A binder for this UBA domain-containing protein had to solve a problem of mixed chemistry. The largely helical site placed methionine and leucine side chains, which favor burial, beside glutamates, a lysine, a serine and a histidine, which need water or polar partners. Covering the first group meant accommodating the second.

The target sequence was: MGETTEIIEPNGGEHSKVESWRLHVLMEAGYPLSLAERLAGSEADLHRAVELVGQGCAPETAVEILL

The starting design, a minibinder of 94 residues, was: SIEREFEENAQRLQRYLRRDLRAAESKAEVELVFQGYANVFRKFVDQLVDRQTRNARSEREREAVRRMREPFKRRAEGYIARWRRLAEEAKAAQ

A model of the two together, with the target as the first chain:
Amino acid sequence: MGETTEIIEPNGGEHSKVESWRLHVLMEAGYPLSLAERLAGSEADLHRAVELVGQGCAPETAVEILL
Amino acid sequence: SIEREFEENAQRLQRYLRRDLRAAESKAEVELVFQGYANVFRKFVDQLVDRQTRNARSEREREAVRRMREPFKRRAEGYIARWRRLAEEAKAAQ
């Protein structure tokens, strides 16, 4: 990638950037990378995920609630 | 182990960084991608040491984990310096 094929399939380009943004938010909130990856690639509500760990919920427990 | 977790995170974040640098469409976007991953990795190091300190089973183990913070921070800055060079290459390609 990195040539004229940057005319990106909608799923590839836009979903990747959204998932990257979700990943950053989750890691900054305190999720370990493996759990942040699972949440970022899922339908889980990002606001709820951040709220749970901000309130003291263990990341593992938060994932069980959200997935 | 703490060492394995550190290295796994470093390598996986580097993979994500490279992907996002390839998708970036401007020098400004490249800089934001770099800064985002650097920030996340620095926070990860503190979180890793804090968690391992809480999980230590003895005061001896707890102190040993605490002493790892500065070496891990130094290693993290090494990765971030390499990521800066990757970002500069990506800016040049913009």

All the structures and outcomes described here were predicted by computation, and none was measured in an experiment.

At the start, the binder's first helix laid Asn9, Arg12, Leu13 and Tyr16 across a nonpolar patch formed by target Leu23, Met27 and Leu33. Its second helix set Tyr37, Asn39 and Val40 against the stretch from target His24 to Glu28, while polar links to target Lys17, Ser20 and Glu37 completed the interface. Each trial altered the best design so far, called the incumbent, and was judged against it.

Trial 1 changed binder Arg19 to Pro and Ala23 to Leu, both in the first helix. The arginine had hydrogen-bonded to target Ser20, and the alanine had only grazed target Lys17. The predicted effect was strongly negative, and no reliable binding arrangement emerged. Proline lacks the amide hydrogen that a helix uses for backbone bonding, making it the likelier culprit, although the leucine was not examined alone.

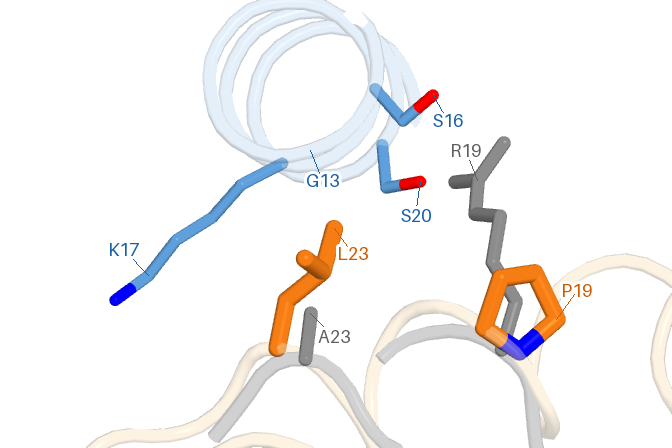
Arg19 to Pro and Ala23 to Leu near target Ser16, Lys17 and Ser20, with old side chains in gray, new ones in orange and target residues in blue. Here and below, any dashes link polar atoms that lie close in one sampled model; the discussion ignores those that don't recur across predictions.

In trial 2, the replacement was Gln47 to His, at a position in the binder's second helix that had made only glancing contact with target Gly30. The modelled interface improved greatly, and this variant became the incumbent. His47 rested against Gly30 and hydrogen-bonded to the backbone of target Glu28, although binder Leu13 lost contact with target Leu33. Glycine leaves the nearby backbone accessible, and a compact polar ring probably suited that surface by packing and bonding at once.

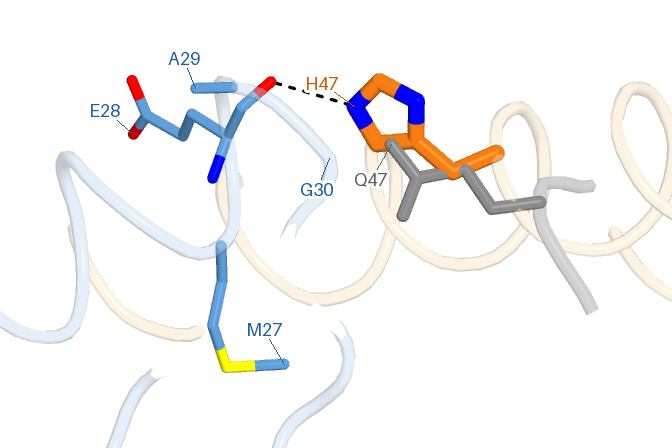
Gln47 to His beside target Glu28, Ala29 and Gly30.

Trial 3 combined Arg12 to Glu with Tyr37 to Leu. Binder Arg12 had lain against target Leu33 and formed a salt bridge with target Glu37, while Tyr37 had leaned on target His24. The pair was computed to be highly unfavorable. The binder could not be placed with confidence, plausibly because an attraction to Glu37 had become a repulsion, though the loss of the aromatic ring may also have mattered.

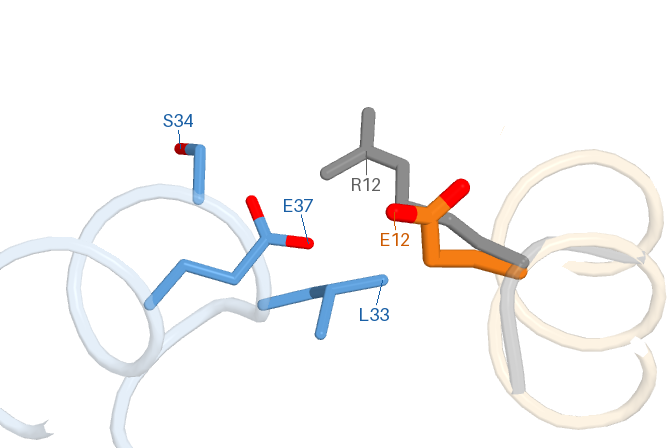
Arg12 to Glu, superimposed on the incumbent's pose, near target Leu33 and Glu37.

Binder Glu25, in the loop between the first and second helices, had formed a salt bridge with target Lys17. Trial 4 changed Glu25 to Leu and gave a far poorer predicted binder, with no dependable model of the complex. Leucine could not pair with the lysine, and a nonpolar side chain may also have been ill suited to the loop itself.

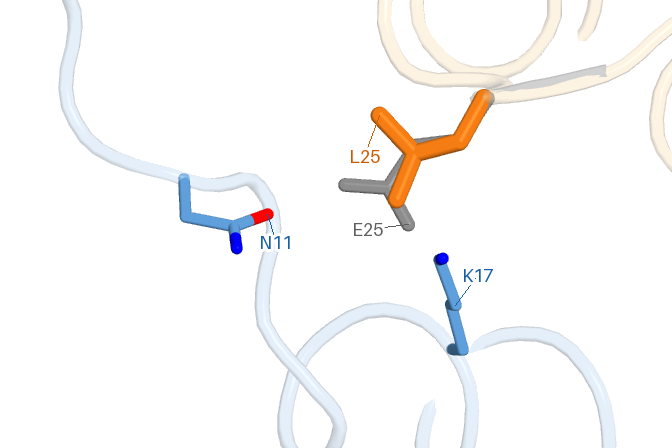
Glu25 to Leu, overlaid on the incumbent's pose, with target Asn11 and Lys17.

Trial 5 changed the same loop residue, Glu25, to Ala, along with Val40 to Trp. The valine had sat in the middle of the interface against target His24, Met27 and Glu28. These replacements were predicted to be very harmful, and the binding geometry became uncertain. Tryptophan was probably too large for the space, but alanine also removed the charge that had paired with Lys17, so the blame could not be assigned.

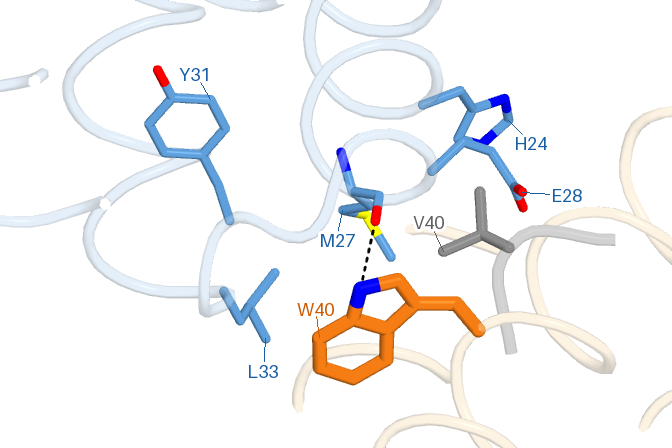
Val40 to Trp among target His24, Met27 and Glu28.

In trial 6, Arg12 to Tyr accompanied His47 to Gln. The binder's arginine had engaged target Leu33 and Glu37, and its histidine target Gly30 and the Glu28 backbone. The predicted effect was sharply negative. No convincing complex remained, perhaps because tyrosine could not supply the salt bridge while glutamine undid the gain from trial 2.

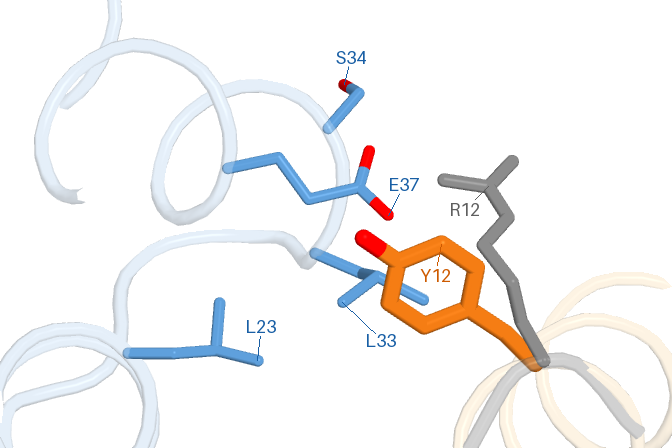
Arg12 to Tyr, placed on the incumbent's pose, near target Leu23, Leu33 and Glu37.

Trial 7 changed binder Leu13 to Val and Gly36 to Tyr. The leucine had touched target Met27, and the glycine, in the second helix, had just brushed target His24. The variant was a much poorer predicted binder and had no well-defined position on the target. Valine has a shorter reach than leucine, whereas tyrosine added a large ring where the helices approached closely. Either a gap or a clash could have been responsible.

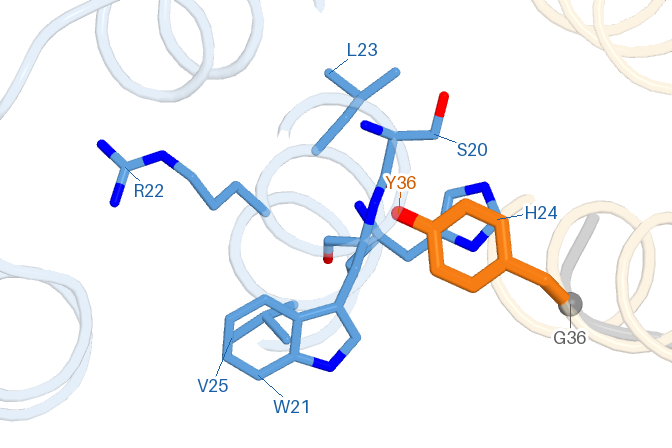
Gly36 to Tyr, superimposed on the incumbent's pose, facing target Ser20, Trp21 and His24.

Trial 8 paired Tyr16 to Ile with Val40 to Ile. Binder Tyr16 had covered target Leu23 and Glu37 and hydrogen-bonded to the latter, while Val40 had met target His24, Met27 and Glu28. The modelled interface deteriorated severely, leaving no trustworthy contacts to inspect. Isoleucine has neither the reach nor the hydroxyl of tyrosine, which offered a likely explanation, although extra bulk at position 40 could have contributed.

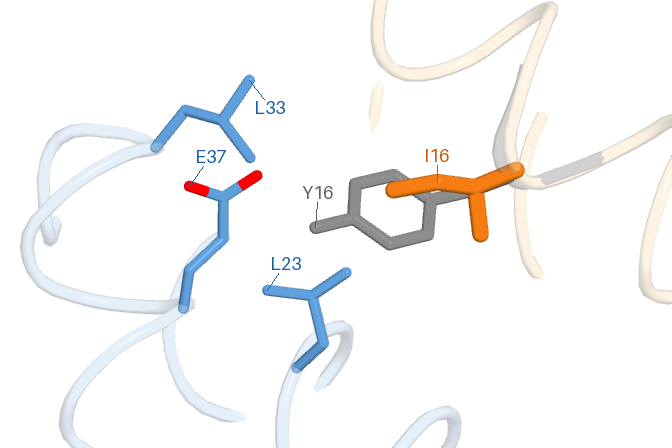
Tyr16 to Ile, overlaid on the incumbent's pose, with target Leu23, Leu33 and Glu37.

In the binder's first helix, Asn9 had rested on target Leu33. Trial 9 changed Asn9 to Asp, which was computed to be favorable, and Asp9 joined His47 in the incumbent. The aspartate kept the same contact, while binder Leu13 regained target Leu33 and binder Phe44 came against target Met27. Since the replacement added charge with little change of shape, it may have subtly reseated the helices, but its own contact did not explain the gain.

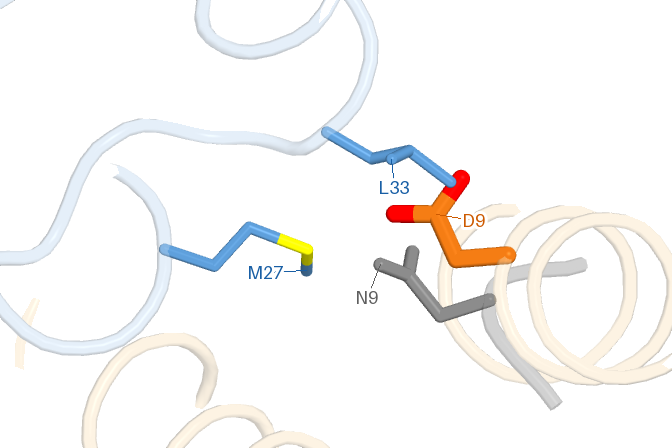
Asn9 to Asp with target Met27 and Leu33.

Trial 10 changed binder Asp20 to Glu and Val40 to Asn. In the incumbent, Asp20 hydrogen-bonded from the first helix to target Ser20, and Val40 lay against target His24 and Met27. The combination was predicted to be very harmful. Glu20 retained its bond and Asn40 formed one with His24, but neither position 40 nor binder Phe44 now packed against Met27, and binder Arg19 lost its bond to Ser20. The new polar contact apparently could not offset these losses, to which either replacement might have contributed.

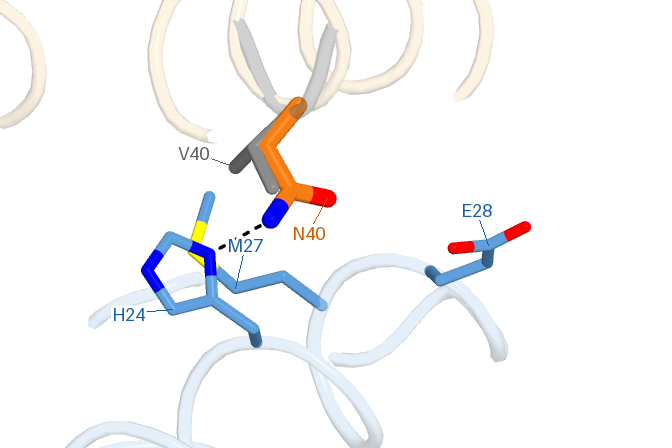
Val40 to Asn near target His24, Met27 and Glu28, with the earlier binder superimposed on the new pose.

Trial 11 changed His47 to Tyr, exchanging the binder ring that had met target Gly30 and the Glu28 backbone. The predicted effect was strongly negative. Tyrosine reached instead to target Pro32 and Glu60, hydrogen-bonding to the latter. Binder Val40 shifted from target His24 toward Glu28, and binder Lys43 lost its contact with Glu28. The longer side chain seemed to find new partners at the expense of the original fit.

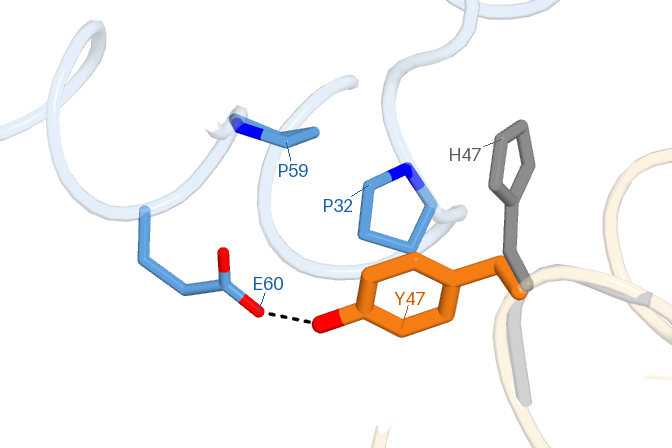
His47 to Tyr near target Pro32, Pro59 and Glu60, with the earlier binder overlaid on the new pose.

In trial 12, Tyr37 to Gln came with Val40 to Leu. Both binder residues had touched target His24, and the valine also target Met27. The pair was predicted to be harmless but offered no clear advantage, so the incumbent stayed. Gln37 scarcely reached His24, whereas Leu40 contacted His24, Met27 and Glu28. Binder Arg19 lost its bond to target Ser20, and Phe44 its packing against Met27. Broader coverage by leucine may have balanced these losses.

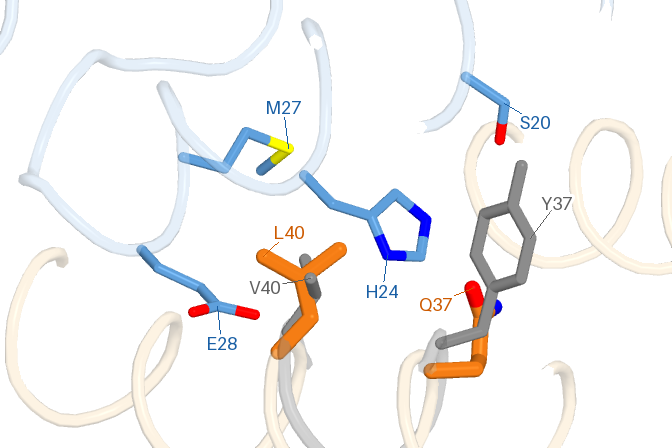
Tyr37 to Gln and Val40 to Leu opposite target Ser20, His24, Met27 and Glu28.

Trial 13 changed His47 to Gln alone, at the binder's contact with target Gly30 and the Glu28 backbone. The modelled interface deteriorated greatly. Glutamine only skimmed target Met27 and Gly30, and there was no rescue from a new backbone hydrogen bond between binder Gly36 and target His24, or from Phe44 meeting target Leu33. Glutamine can donate hydrogen bonds, so the advantage of histidine probably lay in its shape and rigidity.

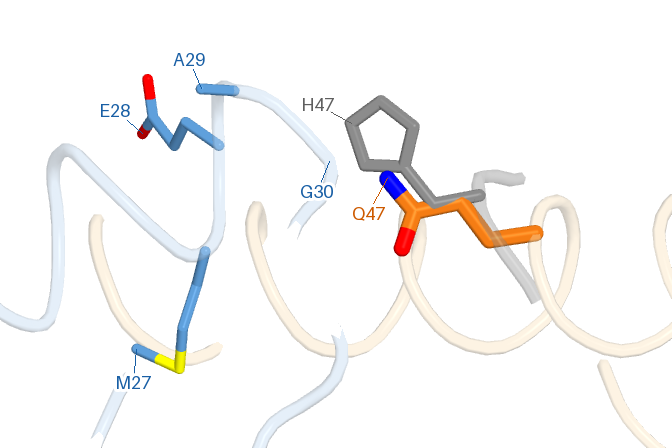
His47 to Gln beside target Met27, Glu28 and Gly30.

Binder Leu13 spanned target Met27 and Leu33 in the incumbent. Trial 14 changed Leu13 to Ile and produced a poorer predicted binder. Ile13 kept Met27 but lost Leu33. Because the residues are isomers of similar hydrophobicity, the result suggested that the position of the branch governed the fit.

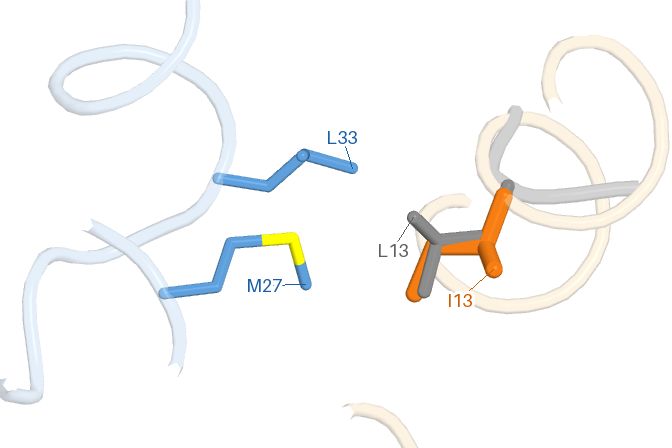
Leu13 to Ile with target Met27 and Leu33.

Trial 15 changed Asp9 to Glu, lengthening a binder side chain that had lain against target Leu33. This was computed to be highly unfavorable, and the complex could no longer be modelled with confidence. Negative charge alone was thus unlikely to explain the benefit of aspartate, and a short side chain appeared to matter.

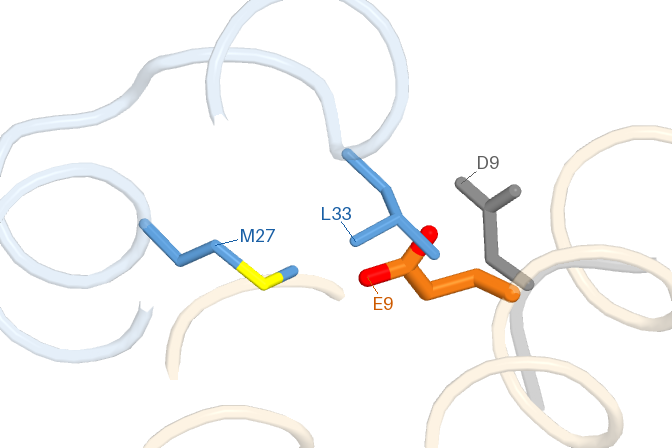
Asp9 to Glu, placed on the incumbent's pose, near target Met27 and Leu33.

In trial 16, the replacement was His47 to Met, again where the binder met target Gly30 and the Glu28 backbone. The predicted effect was negative, though less so than with glutamine or tyrosine. Methionine preserved the Gly30 packing without the hydrogen bond. Elsewhere, binder Asp9 and Val40 parted from target Leu33 and His24, respectively, while Phe44 reached Leu33 and the Ala23 backbone bonded to target Lys17. Packing seemed to supply only part of what histidine offered.

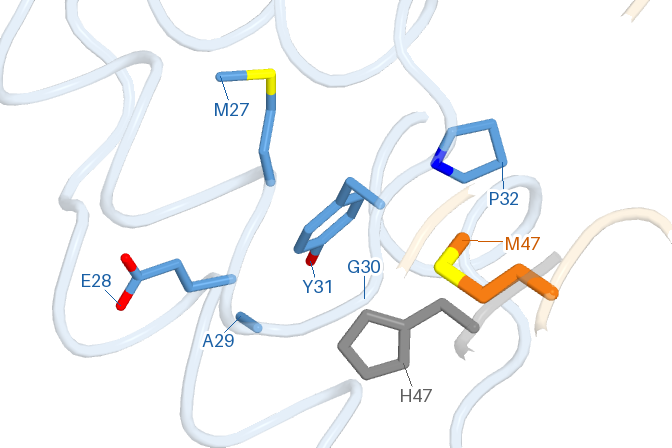
His47 to Met alongside target Glu28, Gly30 and Pro32.

Trial 17 changed Asn39 to Arg and Phe44 to Tyr in the binder's second helix. The asparagine had hydrogen-bonded to target Glu28, and the phenylalanine had touched target Met27. Together they were predicted to be helpful, and both were kept. Arg39 lay along Glu28 and formed a salt bridge with it, and binder Val40 also gained contact with Glu28, while Tyr44 hardly reached Met27. The charge pair was a plausible source of the gain, but neither replacement was tried alone.

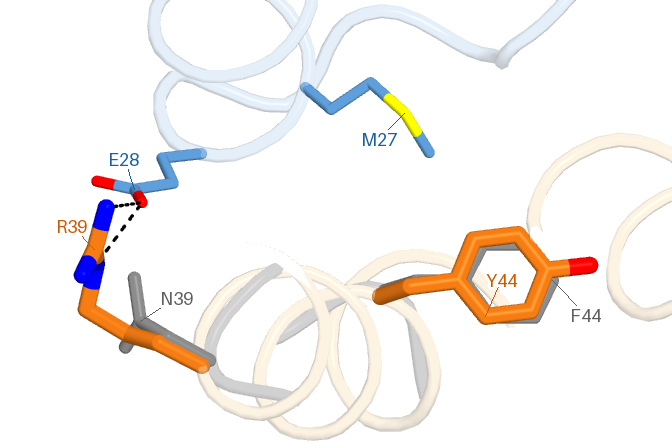
Asn39 to Arg and Phe44 to Tyr near target Met27 and Glu28.

The best design overall therefore carried Asn9 to Asp, Asn39 to Arg, Phe44 to Tyr and Gln47 to His. It was a far better predicted binder than the starting design, with a confidently modelled interface.

Its sequence was: SIEREFEEDAQRLQRYLRRDLRAAESKAEVELVFQGYARVFRKYVDHLVDRQTRNARSEREREAVRRMREPFKRRAEGYIARWRRLAEEAKAAQ

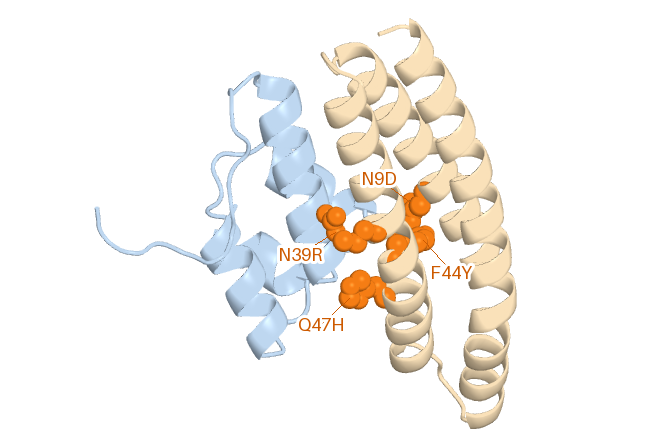
The whole final complex, with the target in pale blue, the binder in pale orange and the side chains that differ from the start as orange spheres.

For this target, the predictions favored closely fitted nonpolar residues at the center. Binder position 13 preferred leucine to isoleucine over target Met27 and Leu33, and position 40 suited valine, or leucine in one combination, against target His24 and Met27. The clearest preferences were for histidine at position 47, meeting target Gly30 and the Glu28 backbone, and a short aspartate at position 9, beside target Leu33.

Around that center, the favored design matched polar partners: binder Arg12 and Tyr16 with target Glu37, Arg19 and Asp20 with target Ser20, Glu29 with target Lys17, and Arg39 with target Glu28, although none of these was varied in isolation. Glutamate was also preferred to leucine at binder position 25, for uncertain reasons, since the final model placed it near the like-charged target Glu14 without its earlier salt bridge. The predictions argued against lengthening position 9 or giving up His47 and, on the weaker evidence of paired replacements, against proline in the first helix, charge reversal at position 12, large rings at positions 36 and 40, and a polar residue at position 40.